Scientist: How does a nanobody grip a surface rich in glutamates, whose charged side chains are already well solvated by water? The target is a DUF6953 family protein from Kocuria, possibly just one domain of it.

Target sequence: MTTAQTVAEWLIDRIRAEETLYLEEAVYLIEYEFGSEWVYDDINNSPAIQRSVLDVFRTLHGGAIQWDNAERCWTDSPRRP

Starting nanobody: QVQLQESGGGLVQPGGSLRLSCAASGFLGIFAAVGWFRQAPGKEREFVAASNLKRGTTNYADSVKGRFTISTDNAKNTVYLQMNSLNSGDTAVYYCAAGFNRSAPGPREKEYKYWGQGTQVTVSS

This is the structural model for those sequences.
Amino acid sequence: MTTAQTVAEWLIDRIRAEETLYLEEAVYLIEYEFGSEWVYDDINNSPAIQRSVLDVFRTLHGGAIQWDNAERCWTDSPRRP
Amino acid sequence: QVQLQESGGGLVQPGGSLRLSCAASGFLGIFAAVGWFRQAPGKEREFVAASNLKRGTTNYADSVKGRFTISTDNAKNTVYLQMNSLNSGDTAVYYCAAGFNRSAPGPREKEYKYWGQGTQVTVSS
Repeated sequence: MTTAQTVAEWLIDRIRAEETLYLEEAVYLIEYEFGSEWVYDDINNSPAIQRSVLDVFRTLHGGAIQWDNAERCWTDSPRRP
Repeated sequence: QVQLQESGGGLVQPGGSLRLSCAASGFLGIFAAVGWFRQAPGKEREFVAASNLKRGTTNYADSVKGRFTISTDNAKNTVYLQMNSLNSGDTAVYYCAAGFNRSAPGPREKEYKYWGQGTQVTVSS
């Protein structure tokens, strides 16, 4: 049974295994592994992951995973001021 | 899961033409960028051409501008490289590459996540 928790845990594990994971790559992989209900094209036709997944994802990693806006990817490298 | 497979390489005389094909095992449309690189014996792999599939822009190495054309056929999940006016400096293994960078198609290998196995192009008399 697939839940937002399941998808979020998979996403964290994939980022940690690959060090860097691009958003569009993640969208493709999530659709492939879990189905289209977990992804969508936003109002700007950009690929996106369902908010329920992202909410759980952010809670689970607690800031350990960083978003790179310029490269549109996640990295497993905590940012510290 | 995503696999890229090149074909169409071979032996050709100077001044000749070849068209390389790169078949994607998944839907080509998932990629933001597709490109071609090449590696001659004893040299580093170098950028040849790339296309941004979301923006429709292209980028070519100076050494191939005007002679090579990158294109795609989304219905066939295939990327092409038309190579005209070939010379001995074009002899190399050619690699197809694809990635998710949404910026203008760039020449850097790190922008491309998936790579084919390569196809040999040899230009000789």

Colleague: Whatever water the binder displaces, it has to replace with suitable partners. Every structure and binding effect here is computed, so however reasonable it looks, it remains unmeasured. Numbering runs sequentially along each chain, with no antibody scheme. The starting nanobody has no reliable placement on the target, and it is our first template, the best design so far, on which each round builds.

Scientist: What does N101K do in the binder's CDR3?

Colleague: It ranks about the same, so the template stays. Lysine adds positive charge near an acidic target, but that alone does not settle the binding pose.

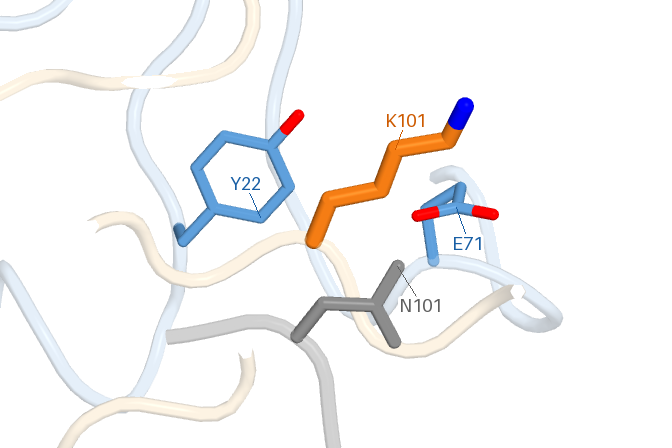
Close-up of N101K near target Y22 and E71, with the old side chain gray, the new one orange and target residues blue. The close-ups each come from a single predicted structure, whose polar contacts are dashed; a bond that most other predictions lack is treated as absent in the text.

Scientist: And I30R+R55A+N101R, spread over CDR1, CDR2 and CDR3?

Colleague: No real change is predicted. Arginine leaves one loop and enters the others, yet the placement stays uncertain and the template is unchanged.

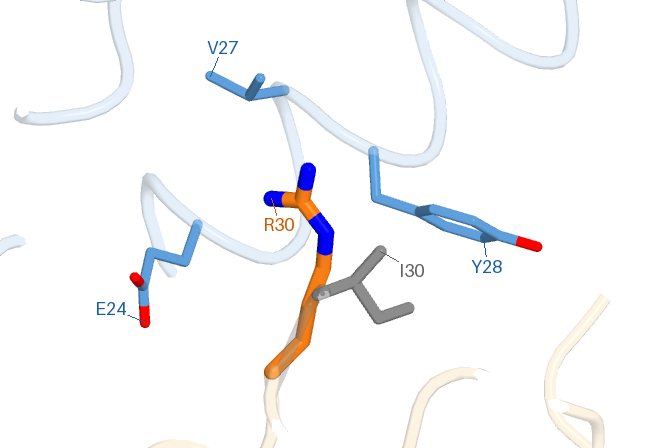
I30R with target E24, V27 and Y28.

Scientist: What about F100G in CDR3?

Colleague: That is expected to hurt, and it is dropped. Glycine removes the aromatic ring and loosens the backbone. Either could matter, but there are no dependable contacts to consult.

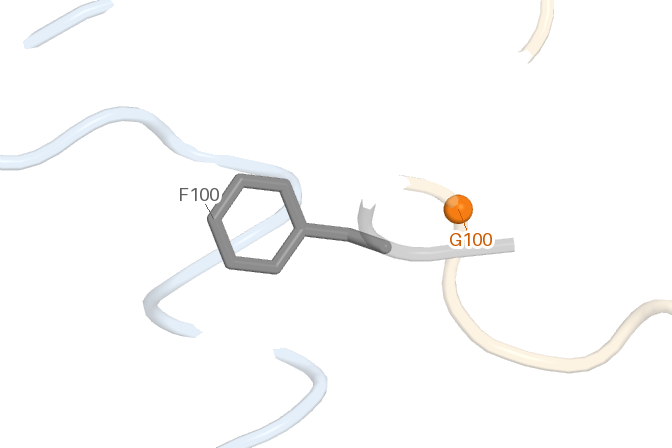
F100G in an overlay of both binders, with no target residue close enough to draw.

Scientist: Suppose CDR3 takes F100N+R102H.

Colleague: The pair underperforms in silico and is set aside. It gives up a hydrophobic ring and a full positive charge together, and without a settled pose the cost cannot be assigned.

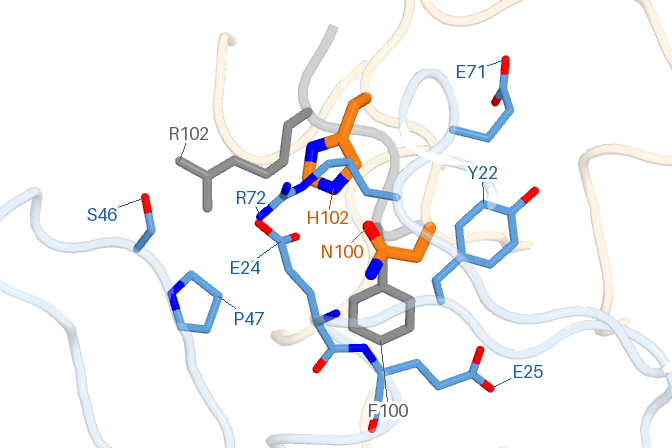
F100N+R102H with target residues including Y22, E24, E25 and E71.

Scientist: How does F100H+N101K+K113Y fare, all in CDR3?

Colleague: It ranks worse, so the template holds. Position 100 gets a smaller, more polar ring while a lysine appears at 101 and disappears at 113. The pose remains unresolved, leaving the cause open.

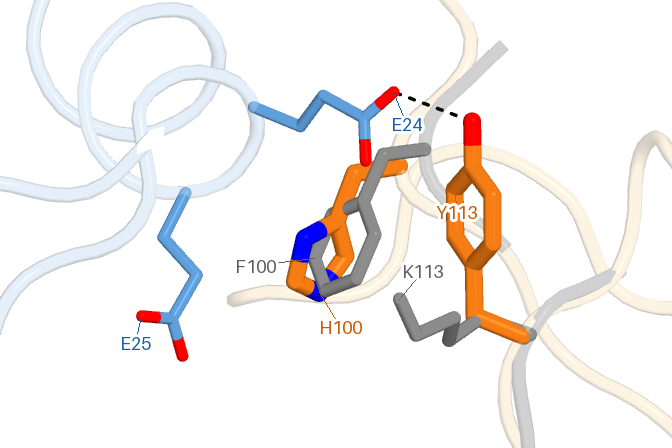
F100H and K113Y in an overlay, with target E24 and E25.

Scientist: And R102F alone?

Colleague: The ranking hardly moves, and we keep the template. Swapping this CDR3 charge for a ring yields no convincing pose, which suggests the arginine is not serving as an anchor.

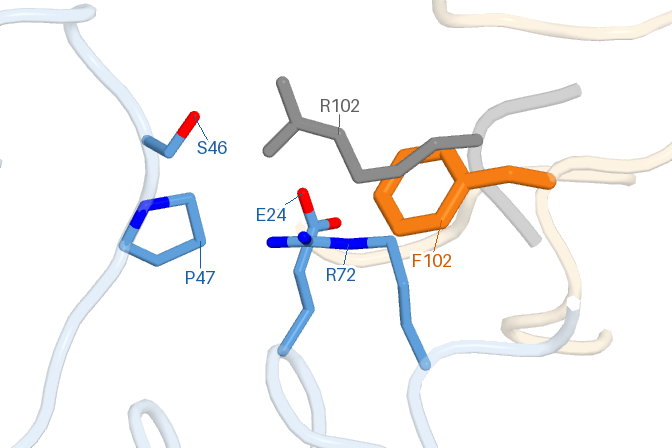
R102F with target E24, S46, P47 and R72.

Scientist: What happens with F100Y?

Colleague: It is predicted to diminish binding and is not kept. Tyrosine adds only a hydroxyl, so an aromatic ring is evidently not enough. This template seems to prefer phenylalanine, though no trustworthy pose shows why.

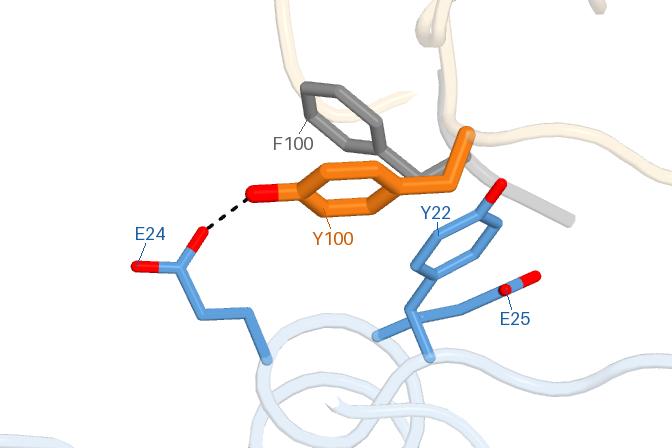
F100Y in an overlay, with target Y22, E24 and E25.

Scientist: What about G26Y+N101K+R102K, in CDR1 and CDR3?

Colleague: The modelled interaction gets stronger, and this becomes the template. A credible pose now appears. Binder Y26 rests against the target's helical Y28 and hydrogen bonds to E31, which glycine has no side chain to do. Binder K102 forms a salt bridge with target E24, lies against E71 and R72, and hydrogen bonds to the E71 loop through backbone atoms on both sides. Binder K101 only grazes target Y22 and E71. Since N101K alone was neutral, the other substitutions probably matter, but their shares cannot be separated.

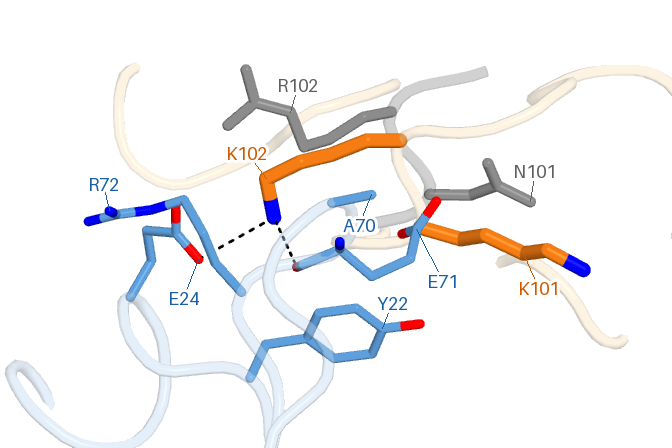
N101K and R102K in an overlay, with target Y22, E24, A70, E71 and R72.

Scientist: What does K101Y+S103N do to that CDR3 stretch?

Colleague: It ranks worse and is discarded. In the template, binder S103 hydrogen bonds to target E71 through both backbone and side chain, while K101 makes only slight contact. The variant loses its defined pose. Asparagine may not reproduce the short hydroxyl's geometry, or tyrosine may crowd the loop.

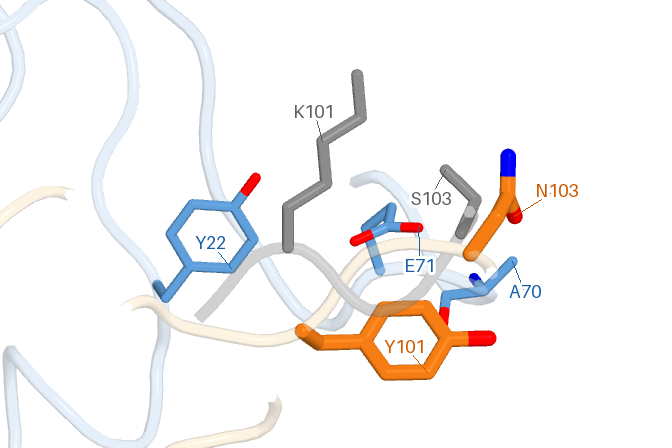
K101Y+S103N in an overlay, with target Y22, A70 and E71.

Scientist: And A33I, in CDR1?

Colleague: This one outperforms the template in silico and replaces it. Neither alanine nor isoleucine touches the target consistently, although binder K113 now packs against target E25. The larger, branched side chain might brace the binder's loops, but the contacts give no direct explanation.

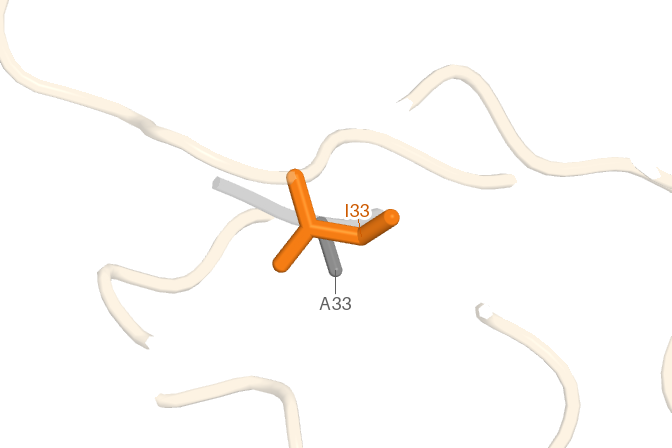
A33I, with no target residue close enough to draw.

Scientist: How about Y26R+S103G+K113S, across CDR1 and CDR3?

Colleague: The modelled interaction gets much weaker, so the template stands. There, binder Y26 packs on target Y28 and E31 and hydrogen bonds to E31, S103 holds E71, and K113 forms salt bridges with E18 and E25. The variant removes the ring, the serine hydroxyl and that lysine charge at once, and has no reliable pose. Any of these losses could be responsible.

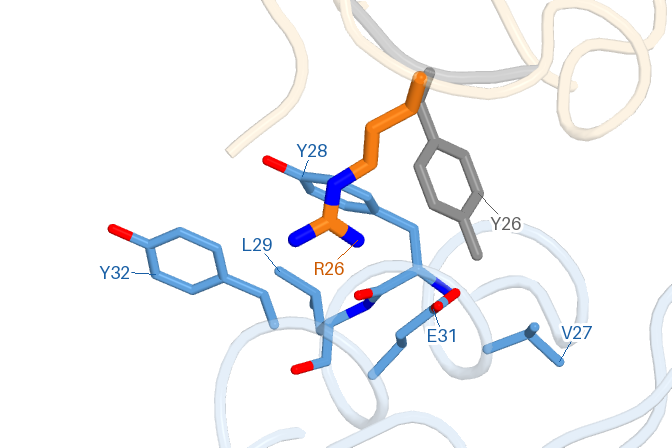
Y26R in an overlay, with target V27, Y28, L29, E31 and Y32.

Scientist: What comes of I30W+F100H, again in CDR1 and CDR3?

Colleague: Together they are predicted to boost binding, and both enter the template. Binder I30 packed only on target E24, whereas W30 spreads over E24, E25 and Y28 and hydrogen bonds to the E24 backbone. A broad indole with an NH donor plausibly suits this partly aromatic, partly polar patch. Binder H100 keeps phenylalanine's packing on target Y22 and E25 but lets go of E24.

Elsewhere, binder K113 gains a hydrogen bond to the target's T20 backbone. The hydrogen bonds from binder V2 to target Y28 and from Y26 to E31 disappear, as does K102's packing on R72. Neither substitution can take sole credit, and F100H was earlier part of a poorer variant, so its context may matter.

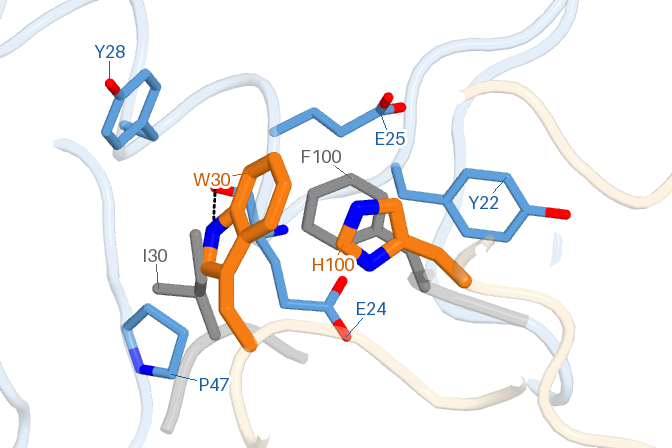
I30W+F100H with target Y22, E24, E25, Y28 and P47.

Scientist: And K113N by itself, in CDR3?

Colleague: It is expected to hurt badly and is rejected. The lysine bridges target E18 and E25, packs on E25 and reaches the T20 backbone. With asparagine, shorter and neutral, the pose is no longer dependable. Reach and positive charge both seem important, which fits the poorer variants containing K113S and K113Y.

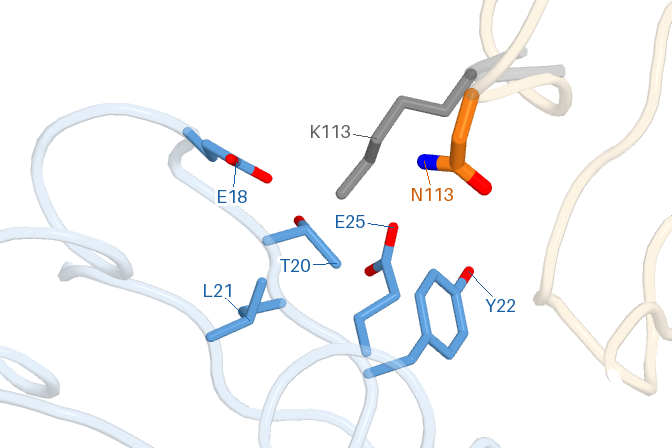
K113N in an overlay, with target E18, T20, L21, Y22 and E25.

Scientist: What about its CDR3 neighbor, with Y114L?

Colleague: That ranks far worse, leaving the template as it is. Binder Y114 packs on target E25 and hydrogen bonds to it, while the leucine variant has no secure placement. Leucine offers neither a flat ring nor a hydroxyl, so hydrophobic bulk alone appears insufficient beside this carboxylate.

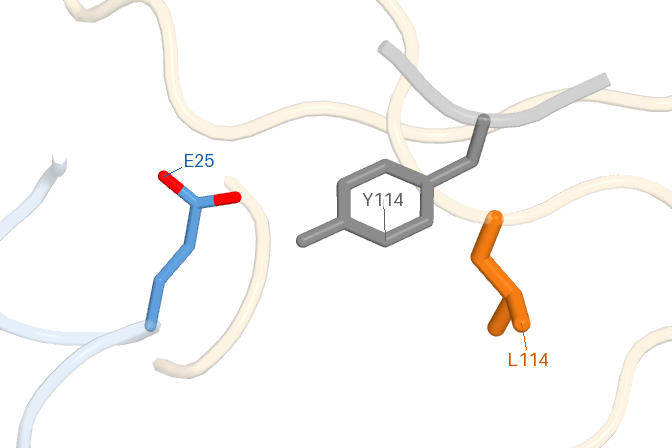
Y114L with target E25.

Scientist: And Y26H+K102L+Y114R, in CDR1 and CDR3?

Colleague: The combination underperforms heavily in silico and is not carried forward. It alters binder Y26 on target Y28, K102 at E24 and E71, and Y114 on E25, and the pose becomes uncertain. Leucine cannot form the E24 salt bridge. Arginine could in principle pair with E25, but it does not rescue this combination. No single substitution can be blamed.

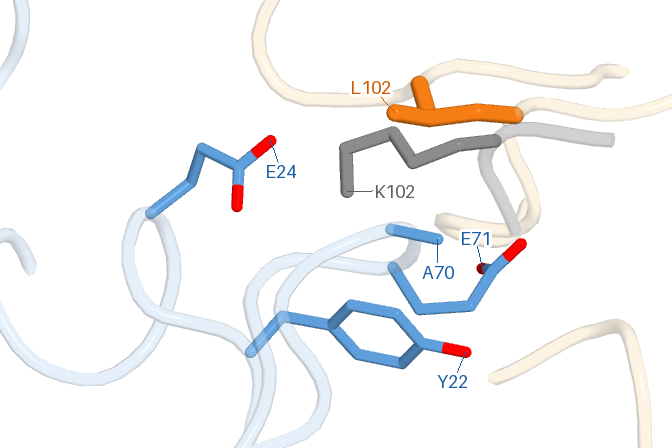
K102L in an overlay, with target Y22, E24, A70 and E71.

Scientist: What does R108T do in CDR3?

Colleague: It is expected to help, and it joins the template. Neither residue makes lasting contact with the target. Elsewhere, hydrogen bonds appear from binder H100 to target E24 and from S103 to E71, while K113 loses the T20 backbone. Threonine may shift the loop's shape, but that is an inference.

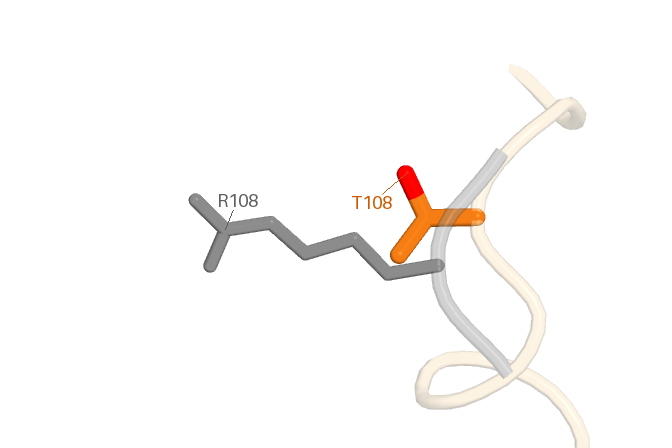
R108T, with no target residue close enough to draw.

Scientist: Which design comes out best overall?

Colleague: The one carrying G26Y+I30W+A33I+F100H+N101K+R102K+R108T. It ranks far better than the start, and its predicted interface is moderately confident.

Final nanobody: QVQLQESGGGLVQPGGSLRLSCAASYFLGWFAIVGWFRQAPGKEREFVAASNLKRGTTNYADSVKGRFTISTDNAKNTVYLQMNSLNSGDTAVYYCAAGHKKSAPGPTEKEYKYWGQGTQVTVSS

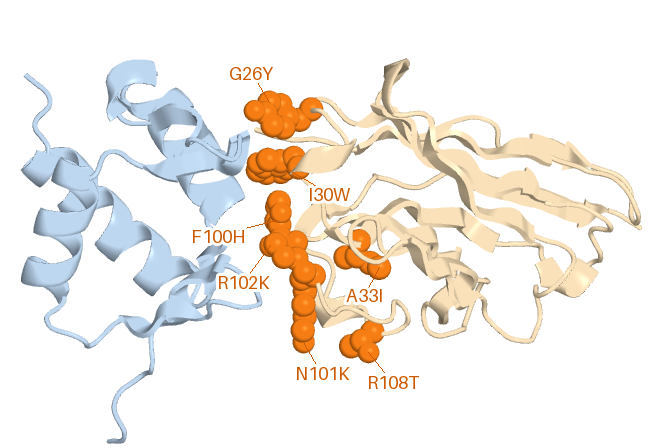
The whole final complex, with the target pale blue, the binder pale orange and side chains that differ from the start as orange spheres.

Scientist: So what does this target want from a binder?

Colleague: The predictions favor well-placed lysines and aromatic rings that can also hydrogen bond. Binder K113 bridges the helical E18 and E25, and Y114 adds a hydroxyl for E25. Those positions have the clearest support from single substitutions. Binder K102 pairs with target E24 and, with the small polar S103, holds the E71 loop. Binder W30 covers target E24, E25 and Y28, while Y26 and the framework's V2 also pack on Y28. Binder H100 lies against the strand residue Y22 and against E24 and E25, hydrogen bonding to E24. Outside the contact surface, I33 and T108 are favored too.

The predictions argue against a short neutral residue at 113, a purely aliphatic one at 114, and changing several anchors together. They also give no support to adding positive charge indiscriminately, since it appears useful where it reaches a particular glutamate.